# Substitutions in a minibinder against the MutS2 Smr domain

The target is the Smr domain of the endonuclease MutS2 from Lachnospira eligens.

Target sequence: INLLGCTVDEAVARLDKYLDDAYIARIPQVRIVHGKGTGALRNGVTAYLRGVPYIKSFRLGEIGEGDAGVTIVDFK

Starting minibinder, 74 residues: SRIRRELLERIRGFQAKMAVLQAQIRENTERRARAGGGEADALSATIDSLAAERDSFREEKYDVLRELMEVDAQ

This is the structural model for those sequences.
Amino acid sequence: INLLGCTVDEAVARLDKYLDDAYIARIPQVRIVHGKGTGALRNGVTAYLRGVPYIKSFRLGEIGEGDAGVTIVDFK
Amino acid sequence: SRIRRELLERIRGFQAKMAVLQAQIRENTERRARAGGGEADALSATIDSLAAERDSFREEKYDVLRELMEVDAQ
Repeated sequence: INLLGCTVDEAVARLDKYLDDAYIARIPQVRIVHGKGTGALRNGVTAYLRGVPYIKSFRLGEIGEGDAGVTIVDFK
Repeated sequence: SRIRRELLERIRGFQAKMAVLQAQIRENTERRARAGGGEADALSATIDSLAAERDSFREEKYDVLRELMEVDAQ
């Protein structure tokens, strides 16, 4: 999911729906694009993800995944 | 399977209710920024009430999702 250009509130609302739909679809991993920017969107996304109980883990991307501009979420 | 579908429908209902509450919180927060004195205090009380309701729905959603995860783990 691409969140570039979103406010934090818009991003969280979109993520809430997206993650629920991805979990239902049995997708084992999702990629969240938030960018580096000021860090406000990344911090908002990270805060939201901590409150999502069906996530196994999440982390910033590595080389080849989108680096620090991306967060990777595992459901399994 | 029927139980799992019911849990997912309940989760979607919570998402919709929380999205409405989140929009109301944003609107009231913007109004509070332009308000003064007693109006600002009243808007703060309204925002707190909306946030409590959203948080209550989030807790219910998480409970349903935890049940779903337990069902899927077995």

The site on the target includes a helical stretch bearing D9, E10, V12, A13, D16, K17, D20, D21, Y23 and I24. It extends to helical Y48 and G51 and to loop residues R26, V52, P53, Y54 and K76.

All structures and binding outcomes here are computed predictions, not measurements. Each trial modifies the reference, the best design so far, beginning with the starting sequence.

## Trial 1: Q15K

Predicted affinity for the Q15K variant goes up sharply. The starting design has no reliable placement on the target. With lysine at this position on binder helix 1, a pose emerges in which K15 forms salt bridges with target D20 and D21 and a hydrogen bond to the backbone of target K17. Engaging these neighboring carboxylates plausibly helps locate the helix. Q15K becomes the reference.

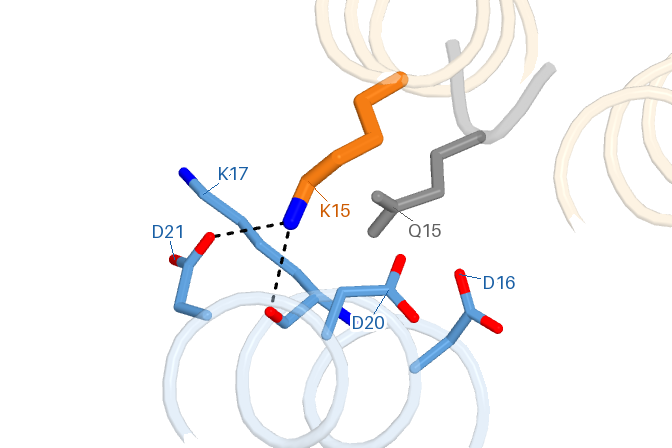
Q15K with target D16, K17, D20 and D21, showing the old side chain in gray, the new one in orange and target residues in blue. In every panel, a dashed line is a polar contact in that particular model; the text goes by what most predictions agree on, which may be fewer bonds.

## Trial 2: R54N

When introduced into this binder, R54N severely impairs predicted binding. R54, on binder helix 2, forms a salt bridge with target D9, whereas the shorter, neutral asparagine finds no lasting partner. Binder Q22 also loses its hydrogen bonds to target D9 and E10, and binder K15 its backbone bond. Although binder M69 gains contact with target K76, the losses suggest that the arginine steadies the wider interface. The reference is unchanged.

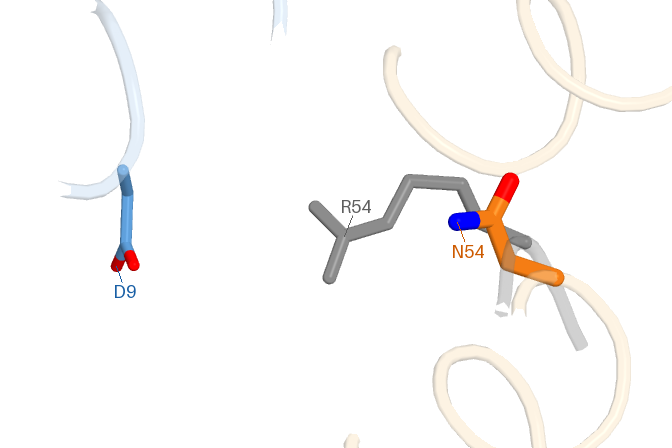
R54N with target D9.

## Trial 3: R4F

With R4F, the binder is expected to bind far less tightly. R4, early in binder helix 1, hydrogen-bonds to the backbone of target I24 while lying near the similarly charged target R26. Phenylalanine removes that repulsion but cannot supply the bond and makes no stable contact. Helix 2 gains some packing, yet binder K15 loses its links to target K17 and D20, and binder Q22 its bond to target E10. The backbone bond appears worth the nearby positive charge, and R4 stays.

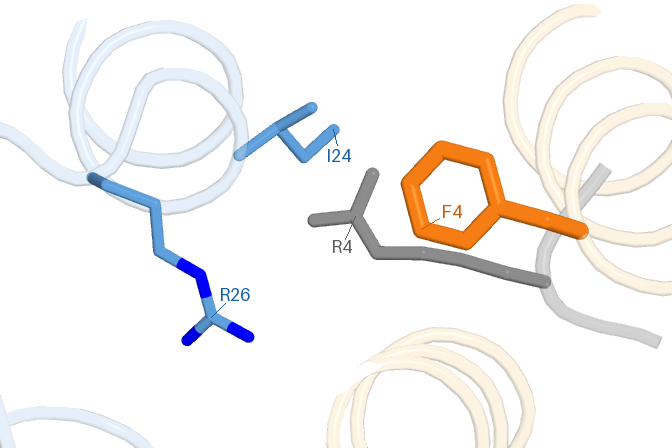
R4F with target I24 and R26.

## Trial 4: M18H and R58E

With M18H and R58E in place, the binder is predicted to fall far short of the reference. M18 on helix 1 only grazes target D16, while R58 on helix 2 forms a salt bridge with that aspartate and lies against target Y48. The variant has no dependable pose. A glutamate facing D16 would probably be repelled, but the two substitutions cannot be judged separately. Neither is kept.

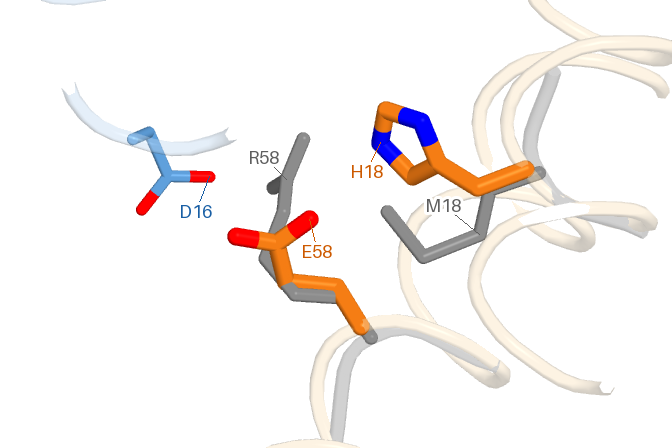
R58E and M18H with target D16, the old binder superimposed on the new pose.

## Trial 5: R26D

On this prediction, R26D would make binding weaker. The binder's R26, on helix 1, pairs with target E10, while aspartate holds no consistent contact. Binder Q22 loses its bonds to target D9 and E10, and binder K15 its backbone bond. A short, negative side chain seems poorly suited to this acidic end of the site. The reference keeps arginine.

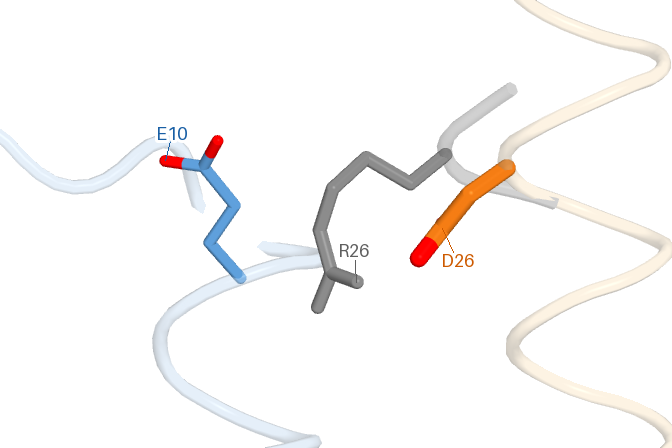
Binder R26D with target E10.

## Trial 6: I11L

Modelled binding under I11L is impaired. I11 on binder helix 1 brushes target I24, and leucine rests against it more fully. However, binder K15 loses its links to target K17 and D20, and binder Q22 its bond to target E10. Accommodating the differently branched side chain may shift the helix, trading polar contacts for local packing. The substitution is dropped.

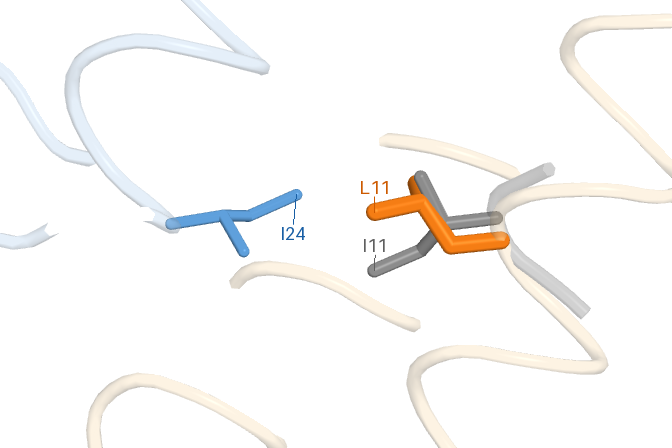
I11L with target I24.

## Trial 7: I11T

Predicted affinity for the I11T variant goes down. The smaller, polar threonine gives up even the light contact with target I24, and the same polar contacts disappear as with leucine. Threonine retains isoleucine's branching near the backbone and leucine its hydrophobic bulk, so the position may need both. I11 stays.

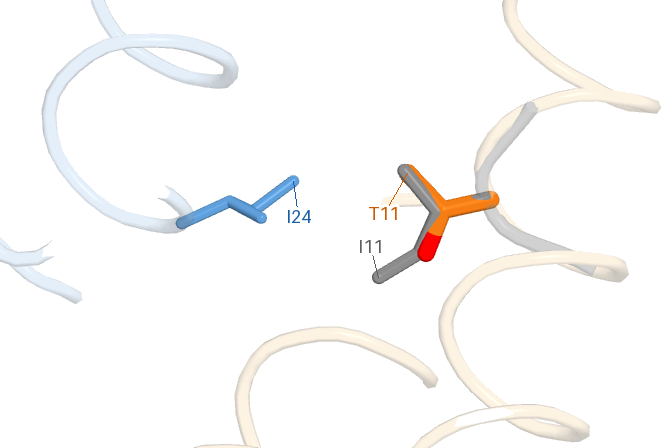
I11T with target I24.

## Trial 8: K15H and R26N

Introduced together, K15H and R26N greatly impair computed binding. In the reference, these helix 1 residues form salt bridges, K15 with target D20 and D21 and R26 with target E10. The variant cannot be placed with confidence. Shorter, largely uncharged replacements may loosen both ends of the acidic stretch at once, though each one's share is unknown. Both are discarded.

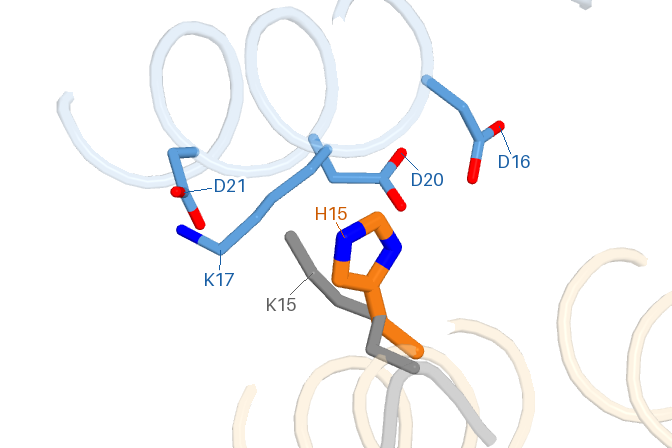
K15H with target D16, K17, D20 and D21.

## Trial 9: R66V

With R66V, the binder is expected to bind about as tightly. Arginine and valine at this helix 2 position both sit against target P53, suggesting that the contact needs nonpolar surface more than charge. Elsewhere, binder L65 meets target I24, binder M69 moves from target P53 to K76, and binder Q22 loses its bond to target E10. The reference retains R66.

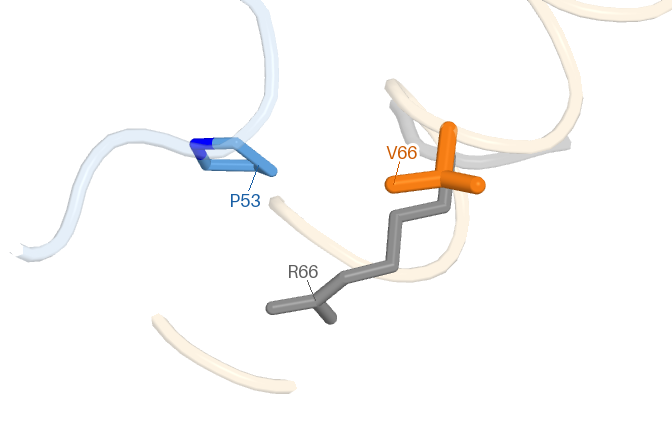
R66V with target P53.

## Trial 10: Q22N and R66W

With Q22N and R66W in place, the binder underperforms the reference by a wide predicted margin. Q22 on helix 1 hydrogen-bonds to target D9 and E10 and covers A13. Asparagine, one methylene shorter, only skims A13. Tryptophan preserves the contact with target P53, and binder M69 gains target K76, but the salt bridges from binder K15 to target D20 and binder R54 to target D9 vanish. Lost reach at position 22 is a plausible cause, although the bulky tryptophan may contribute. Neither is carried forward.

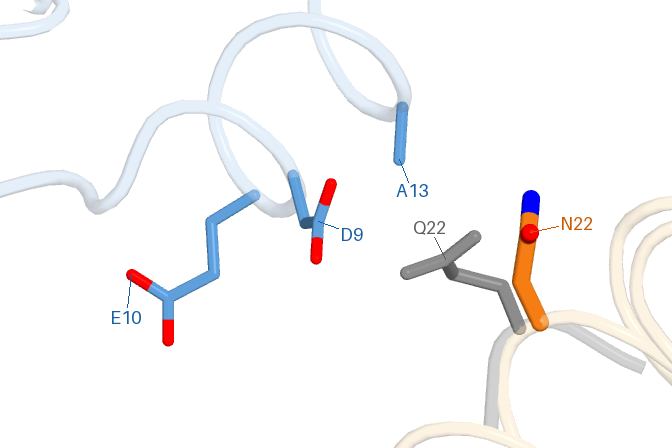
Q22N with target D9, E10 and A13.

## Trial 11: Y62F

On this prediction, Y62F would make binding slightly stronger. Y62 on binder helix 2 hydrogen-bonds to target D16 and Y48 and packs against V52 and P53. Without the hydroxyl, phenylalanine loses those bonds but nestles against Y48, V52 and P53. The ring appears to be what this largely nonpolar patch needs. Y62F joins Q15K in the reference.

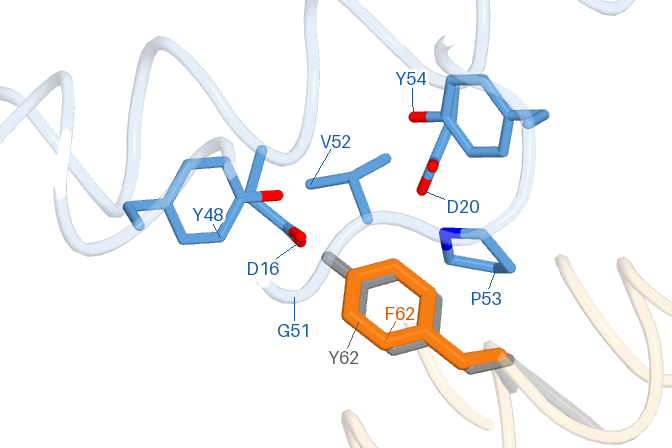
Y62F with surrounding target residues, including D16, Y48, V52 and P53.

## Trial 12: E6Q

Predicted binding under E6Q is essentially preserved. Neither side chain at this helix 1 position engages the target consistently, which may explain the tolerance. The salt bridge from binder D72 to target R26 disappears, for no reason evident in the local contacts. The reference keeps E6.

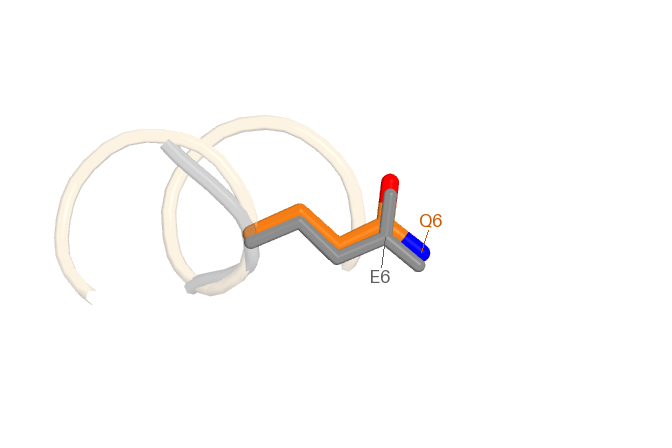
E6Q, with no target residue near enough to draw.

## Trial 13: K15Q and M18Q

Predicted affinity for the variant with K15Q and M18Q goes up. Binder position 15 returns to glutamine, replacing its salt bridges to target D20 and D21 with hydrogen bonds and giving up its contacts with target K17. One turn along helix 1, Q18 hydrogen-bonds to target D16, which methionine scarcely reaches. Binder I11 also settles against target I24.

Hydrogen bonds spread along the acidic stretch may compensate for the lost charge, though this trial isolates neither substitution. The pair enters the reference alongside Y62F.

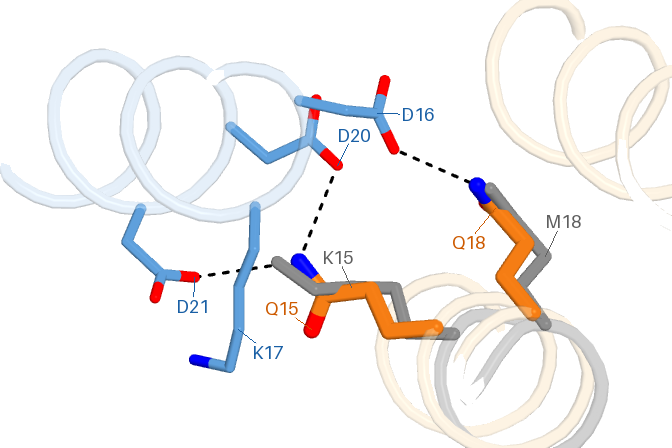
K15Q and M18Q with target D16, K17, D20 and D21.

## Trial 14: M69L

When introduced into this binder, M69L has little effect on predicted binding. M69, late in helix 2, lies against target Y23, P53 and Y54. Leucine keeps both tyrosines and exchanges P53 for target K76, suggesting that either hydrophobic shape fits here. The reference retains M69.

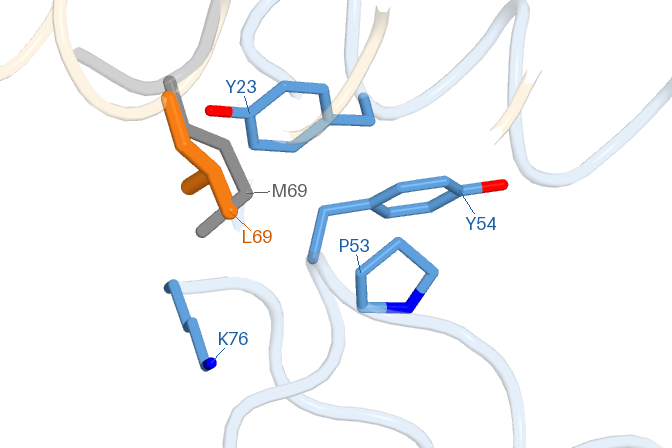
M69L with target Y23, P53, Y54 and K76.

## The resulting design

The best design overall is the reference from trial 13: SRIRRELLERIRGFQAKQAVLQAQIRENTERRARAGGGEADALSATIDSLAAERDSFREEKFDVLRELMEVDAQ

Because position 15 has reverted, it differs from the start only by M18Q and Y62F. It nevertheless has a confidently modelled interface and far better predicted binding. The lysine that first yields a pose is therefore dispensable once these substitutions are present.

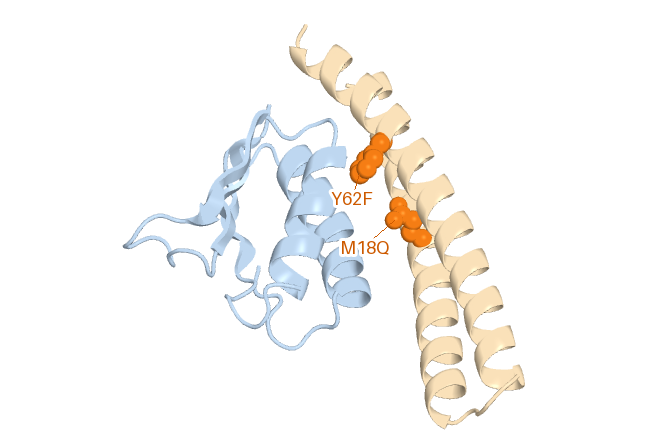
The final complex, with the target in pale blue, the binder in pale orange and side chains that differ from the start as orange spheres.

## What this target wants from a binder

The predictions favor long hydrogen-bond donors and positive side chains along the target's acidic helix. Binder Q15 meets target D20 and D21, binder Q18 meets D16, and binder Q22 meets D9 and E10. Around these glutamines, binder R26 pairs with target E10, binder R54 with D9, and binder K61 with D16 and D20. Binder R58 lies against target D16 and Y48, while binder R4 holds the backbone of target I24.

On the adjoining nonpolar surface, they favor isoleucine at binder position 11 against target I24 and, narrowly, phenylalanine at 62 against target Y48, V52 and P53. Binder position 66 accepts arginine or valine, and 69 accepts methionine or leucine.

The predictions argue against placing acidic residues opposite the target's carboxylates, shortening the side chains that reach D9 and E10, or gaining local packing at the expense of the polar contacts along helix 1.